Client: Which surface of the target does this minibinder cover? The target is a fluoroacetyl-CoA-specific thioesterase-like domain-containing protein from Veillonellaceae.

Target sequence: MKEVCELDLNDFLSVGQNAITQHMVEPSDATNGYSNAFPGLLATPGLLHWMIDASIDAIDPYLPDDYASIGISVHFVHTAPTSVGMTVTVHAGIIAITDHDITLSIKAWDEQGEIGHGIHKRAVVSKKMLLAKADERTKLLLRRQTNKQVGGMQ

Starting binder, 79 residues: NVQTIRLFEVRIEVPVLEPGAPPIERTYEYFNPDGSVITIRVRFFRDGDRVIARIRLEFPNGSSLDFDYVFQNDRRRRQ

Here is the predicted structure of the unmutated complex.
Amino acid sequence: MKEVCELDLNDFLSVGQNAITQHMVEPSDATNGYSNAFPGLLATPGLLHWMIDASIDAIDPYLPDDYASIGISVHFVHTAPTSVGMTVTVHAGIIAITDHDITLSIKAWDEQGEIGHGIHKRAVVSKKMLLAKADERTKLLLRRQTNKQVGGMQ
Amino acid sequence: NVQTIRLFEVRIEVPVLEPGAPPIERTYEYFNPDGSVITIRVRFFRDGDRVIARIRLEFPNGSSLDFDYVFQNDRRRRQ
């Protein structure tokens, strides 16, 4: 008989739980090699990266070792430019826990004021189960390639 | 060991608050290289088994930003 176990997130996490991270903007955080329109300014993907990292820091250290969070969605705005050499502070805080989903408020600011804010959703998943699901998707692709072989010598 | 919040180069030590203790208020200043000032206002209070730092940042351009930093007790941490 297979036992179905569900993790009760309220045993590990609480609304209000948070993390703060801080980053000096480096040239590598500025625009990528595809576009150099604003080479001295923090790129939006770089800010998003930091916001997601803070969200992980608010969640994953408190989970059982065989669990982690994975991103579902992001809705955010990048509201002000920040120069290389400035300091960006990011806050991510849990505002809702629903079943296995976590909704976070994400905010960022530099020395002059707010530079971004938004909402990020993450799901808590078993590491083993997610990896197995990814492997099954890969195996299904390989089976389709094999079945399309010509000649019938299989 | 003392829990801290670091905002820019300001290190804010988190007080020990027993259940029922009154809130503690602190004000800090961070001086930007051009001499302008960010004011950091913190209200520490106990909420159940958690300490909350309610923070208001006041920026040189007159705007402000509010957020809470919530400290979890050690028993919830799995590492």

Consultant: It covers a face of beta strands bearing the target's I20, T87, H91 and W109, plus the adjoining loop at E111 and Q112. The binder's F8, L57, F59, L65 and F67 gather around target W109, while its last strand makes backbone hydrogen bonds to the target. All structures here are computed, as is every verdict on whether a mutation strengthens, weakens or maintains binding; nothing is measured.

Client: Round 1 introduces F8Y, N61D and Y69Q into the binder. What happens?

Consultant: The variant is predicted to bind better and becomes the parent sequence, the basis for further mutations. Y8 keeps F8's contact with target T87, leaves W109, D110 and E111, and hydrogen-bonds to T89 and, through its backbone, Q22. D61 still bonds to the target's Q112 backbone and adds that of E114, while Q69 largely withdraws from I20. The binder also shifts, bringing its D34, S36 and P60 to target Q112, so no single mutation can take the credit.

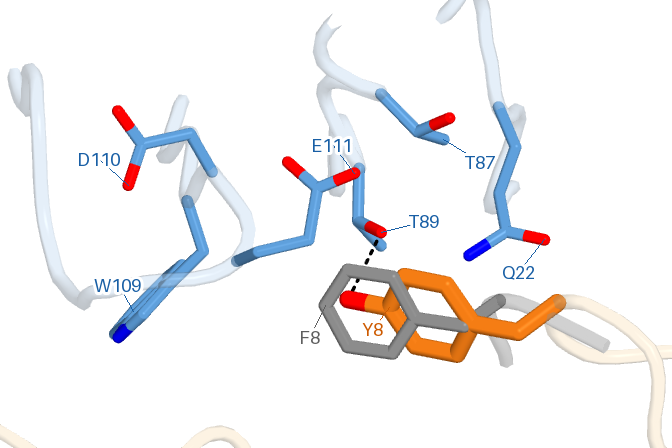
F8Y, with the old side chain in gray, the new one in orange, and target residues including Q22, T87, T89 and W109 in blue. In every panel, a dashed line is a polar contact in that particular model; only those that persist from model to model count as bonds in the text.

Client: What about Y8H with S63I in round 2?

Consultant: Predicted affinity decreases sharply. In the parent sequence, Y8 hydrogen-bonds to target T89 and S63 to target W109. Histidine is shorter than tyrosine and isoleucine has no hydroxyl, so both bonds may suffer, though the variant cannot be placed reliably enough to tell.

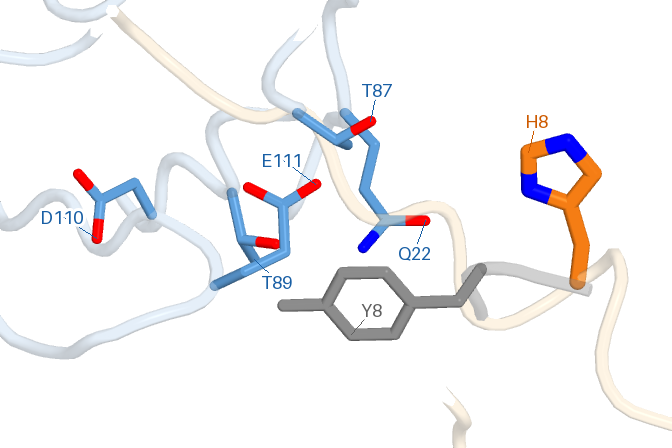
Y8H laid onto the parent pose, near target Q22, T87 and T89.

Client: Round 3 pairs Y8D with D61V.

Consultant: It comes out far behind in the prediction, with no dependable binding arrangement. Aspartate lacks the ring that rests on target T87, and branched valine may distort the binder loop that meets the target's Q112 and E114 backbone. Either could be responsible.

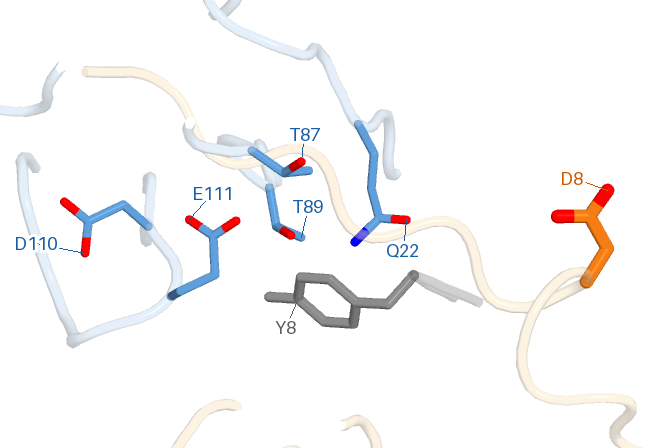
Y8D superimposed on the parent pose, beside target Q22, T87 and T89.

Client: And F59S with F67Y in round 4?

Consultant: That pair is predicted to bind much worse, and its placement is uncertain. Binder F59 lies against target W109 and G113, a nonpolar contact that serine probably cannot fill. F67Y adds a hydroxyl to the ring touching target I20 and H91, but its separate effect is unknown.

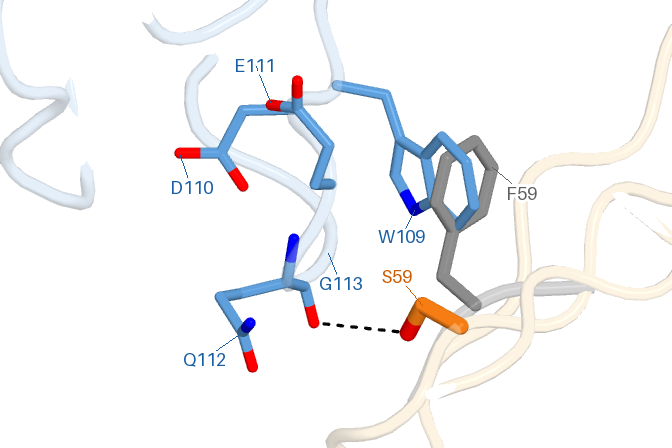
F59S beside the target segment from W109 to G113.

Client: Round 5 tries D34N and S63T.

Consultant: Predicted affinity is about the same, so the parent sequence stays. T63 preserves serine's hydrogen bond to target W109, as another hydroxyl side chain might. N34 loses the aspartate's bond to target Q112 and only grazes it, suggesting that this bond contributes little.

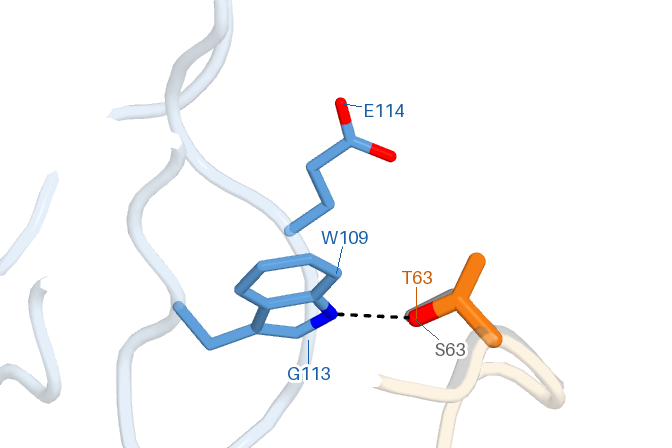
S63T with target W109, G113 and E114.

Client: What does P33R do alone in round 6?

Consultant: Predicted affinity increases, and R33 joins the parent sequence. Proline has no lasting target contact, whereas arginine reaches from the binder loop to hydrogen-bond with the backbone of target G85. A long hydrogen-bond donor suits a backbone carbonyl, although removing proline may also relax the loop.

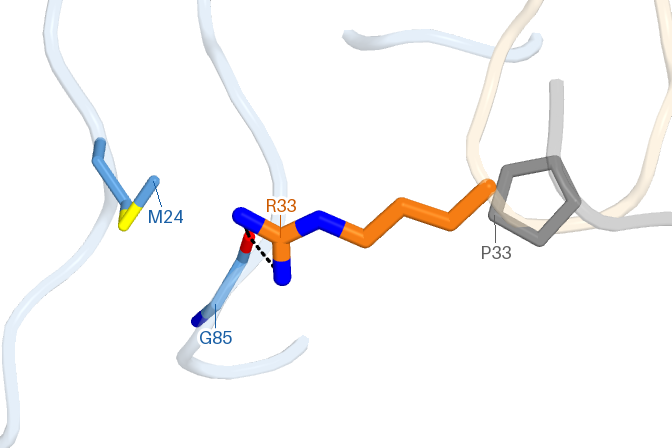
P33R with target M24 and G85.

Client: Round 7 combines Y8F, D61N and L65A.

Consultant: The combination is predicted to bind far worse, and no trustworthy complex emerges. Positions 8 and 61 revert to their starting residues, removing the hydroxyl that presumably bonds to target T89. Alanine also shortens a leucine resting on target H91 and W109. These possible costs cannot be separated.

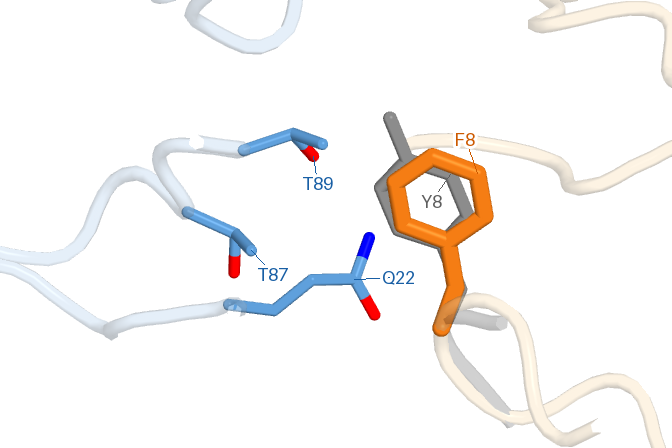
Y8F laid onto the parent pose, with target Q22, T87 and T89.

Client: How do E9D and S64V fare in round 8?

Consultant: They come out ahead in the prediction, and both are carried forward. The contacts do not explain why: neither residue at binder position 9 holds a steady contact, and serine and valine at 64 both merely brush target W109. Valine's preference for strands might help, but that is conjecture.

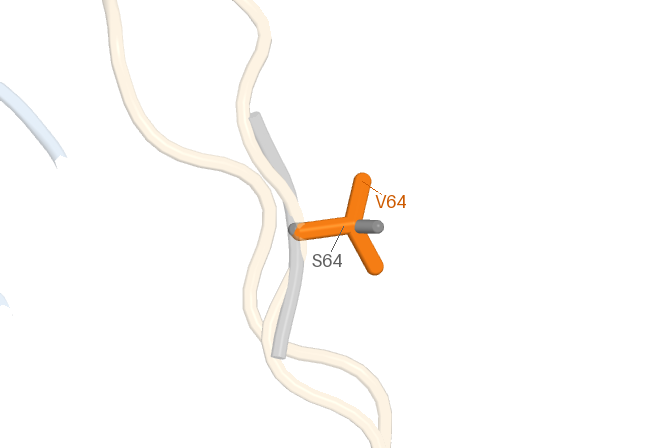
S64V, with no target residue near enough to be drawn.

Client: Round 9 brings R33T, I38L and F59A.

Consultant: Predicted affinity decreases greatly. T33 loses the bond to target G85, and A59 still touches W109 but no longer G113. L38 keeps isoleucine's contact with target E111. Nearby contacts rearrange too, with binder Y8 and Y30 meeting E111 as N32 leaves it. The shortened side chains at 33 and 59 are the likelier causes.

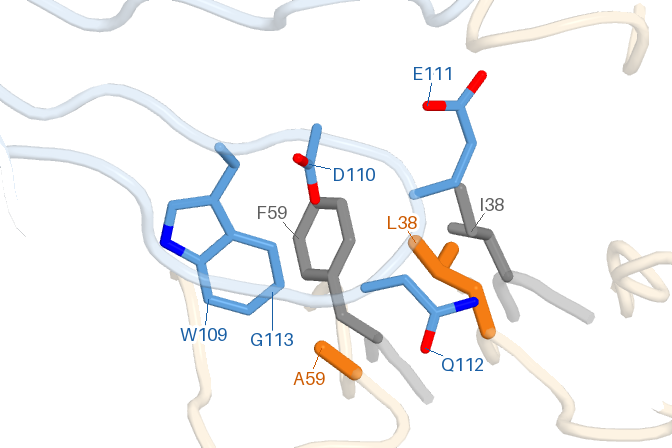
F59A and I38L beside target W109, E111 and G113.

Client: What about Y8N and V64W in round 10?

Consultant: The variant comes out well behind in the prediction. N8 hydrogen-bonds to target T89 and W109 but gives up tyrosine's contacts with Q22 and T87. W64 only skims target E114, as valine does W109. Binder S36 and D61 also lose their bonds to Q112 and E114, respectively. Bonding to T89 seems insufficient by itself, though tryptophan may share the blame.

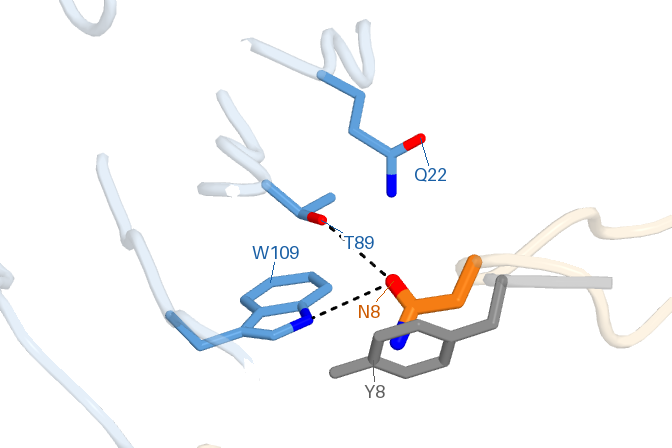
Y8N near target Q22, T89 and W109, with the old binder laid onto the new pose.

Client: Round 11 puts Y8F with N32E.

Consultant: It is predicted to bind much worse, with no clear position on the target. Besides removing the tyrosine hydroxyl, it replaces an asparagine that touches target E111 and bonds to its backbone. Glutamate there could repel E111, so this does not isolate the hydroxyl's value.

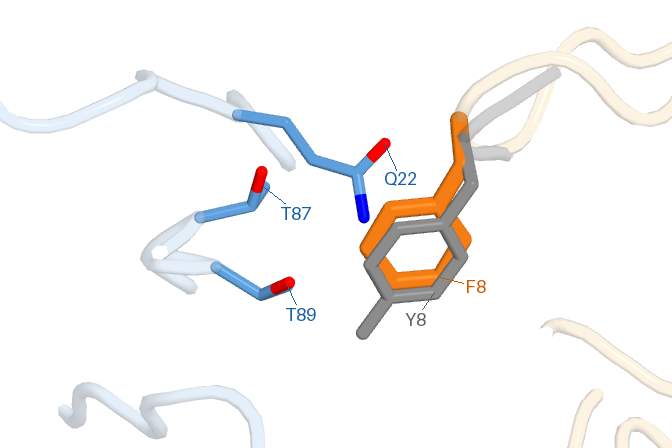
Y8F superimposed on the parent pose, beside target Q22, T87 and T89.

Client: And Y8S alone in round 12?

Consultant: Predicted affinity decreases steeply. Serine keeps the backbone hydrogen bond to target Q22 but loses the packing against Q22 and T87 and the bond to T89. Binder D61 also lets go of target E114. This isolates position 8: a hydroxyl apparently needs the ring's reach and surface to be useful here.

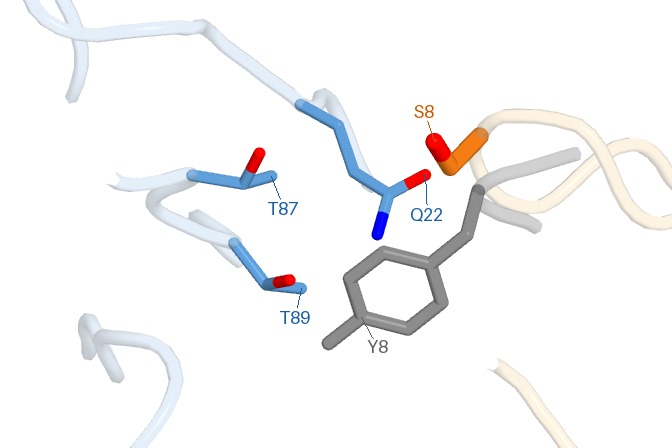
Y8S with target Q22, T87 and T89.

Client: Round 13 is N1Q.

Consultant: It comes out level in the prediction and is not kept. Neither amide at the binder's N terminus makes lasting contact with the target, which fits the lack of change.

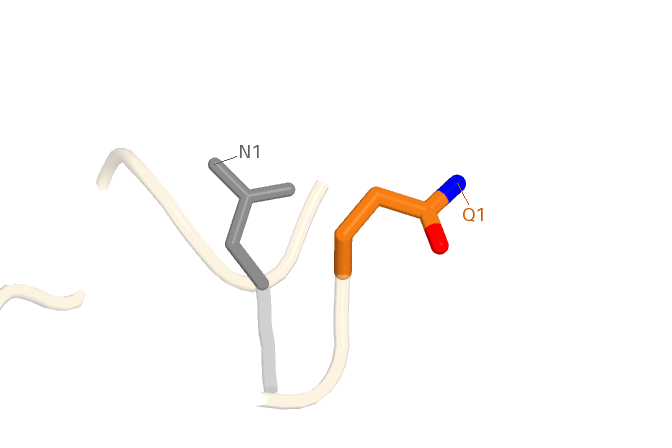
N1Q, with no target residue within drawing distance.

Client: What follows from L7A and D68S in round 14?

Consultant: The pair is predicted to bind far worse. The contacts offer no explanation, since binder position 7 still grazes target Q22 and position 68 keeps its backbone bond to N18. Both sit in strands, so an effect on the binder's own fold is possible.

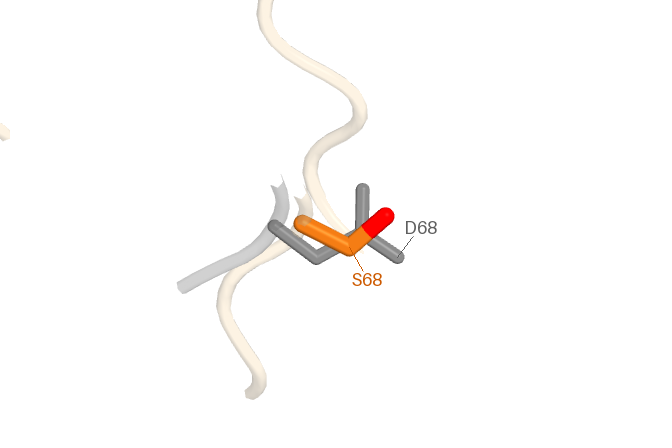
D68S, with no target residue close enough to appear.

Client: Round 15 tries R33L with L57K.

Consultant: It falls far behind in the prediction, and its docking is unresolved. Leucine's side chain cannot reproduce arginine's hydrogen bond to target G85. Binder L57 has only a glancing contact with target T89, but lysine might put a charge among the binder's nonpolar side chains.

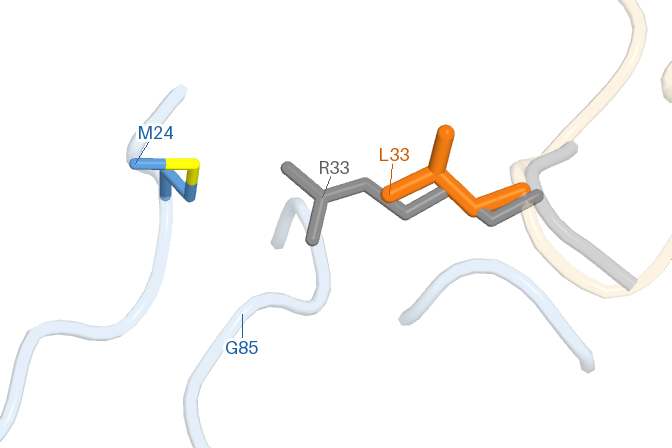
R33L laid onto the parent pose, near target M24 and G85.

Client: How about L57T, D61T and F67E in round 16?

Consultant: Predicted affinity decreases by a wide margin, leaving no reliable structure to inspect. Glutamate puts a charge in place of the ring covering target I20 and H91, a plausible penalty. The threonines could also matter, by altering packing at binder position 57 or the loop facing target Q112.

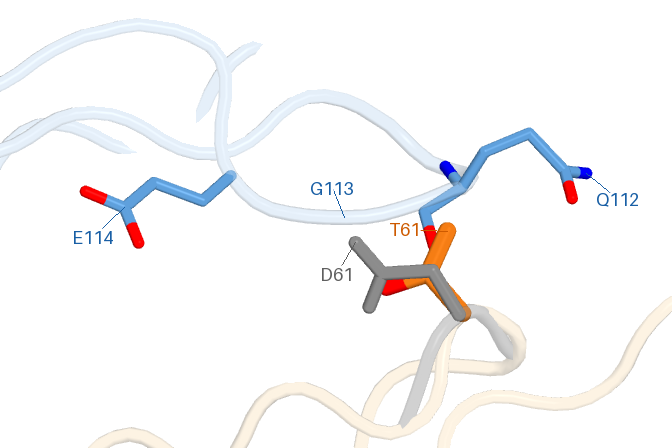
D61T superimposed on the parent pose, beside target Q112, G113 and E114.

Client: Round 17 combines D61T, F67L and D68Y.

Consultant: This variant is predicted to bind much worse. T61 holds on to target Q112 but loses G113 and E114. L67 keeps H91 and trades I20 for K107 and W109, while Y68 loses the backbone bond to N18. The binder shifts, and its Y8 loses the Q22 bond and T87 contact, so the cost may be spread across the interface.

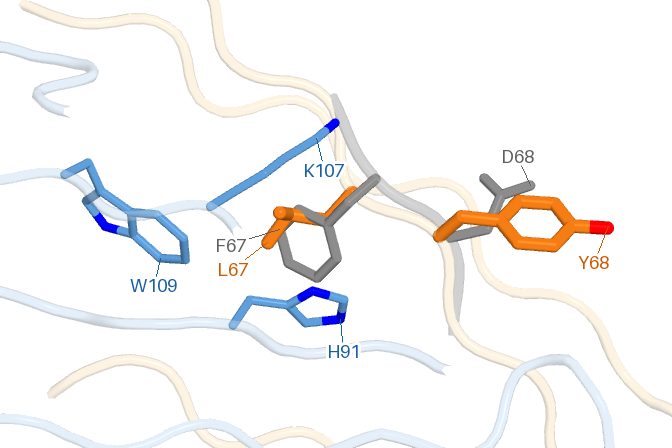
F67L and D68Y near target H91, K107 and W109, with the old binder laid onto the new pose.

Client: Which design is best overall?

Consultant: The one from round 8, carrying F8Y, E9D, P33R, N61D, S64V and Y69Q. It is predicted to bind far better than the start, and its interface is modelled with confidence.

Final sequence: NVQTIRLYDVRIEVPVLEPGAPPIERTYEYFNRDGSVITIRVRFFRDGDRVIARIRLEFPDGSVLDFDQVFQNDRRRRQ

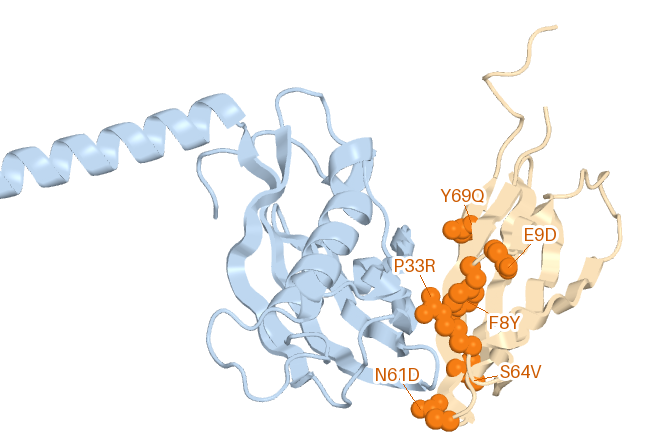
The whole final complex, with the target pale blue, the binder pale orange, and side chains that differ from the start as orange spheres.

Client: So what does this target want from a binder?

Consultant: The predictions favor tyrosine at binder position 8, lying against target Q22 and T87 while bonding to T89, and arginine at 33, reaching the G85 backbone. Single mutations support both.

On the less direct evidence of combined mutations, they favor large nonpolar side chains at binder positions 59, 65 and 67, covering target W109, H91 and I20. Around the target's E111 to E114 stretch, they favor compact polar residues such as the binder's N32, S36, D61 and S63, with threonine tolerated at 63. The binder's backbone at 68 also bonds to target N18.

They argue against shrinking Y8, and probably against trimming or charging the nonpolar patch or placing an acid at 32 beside target E111. Binder strand residues such as L7 and V64 also deserve care, because predicted affinity can move even when the contacts look unchanged.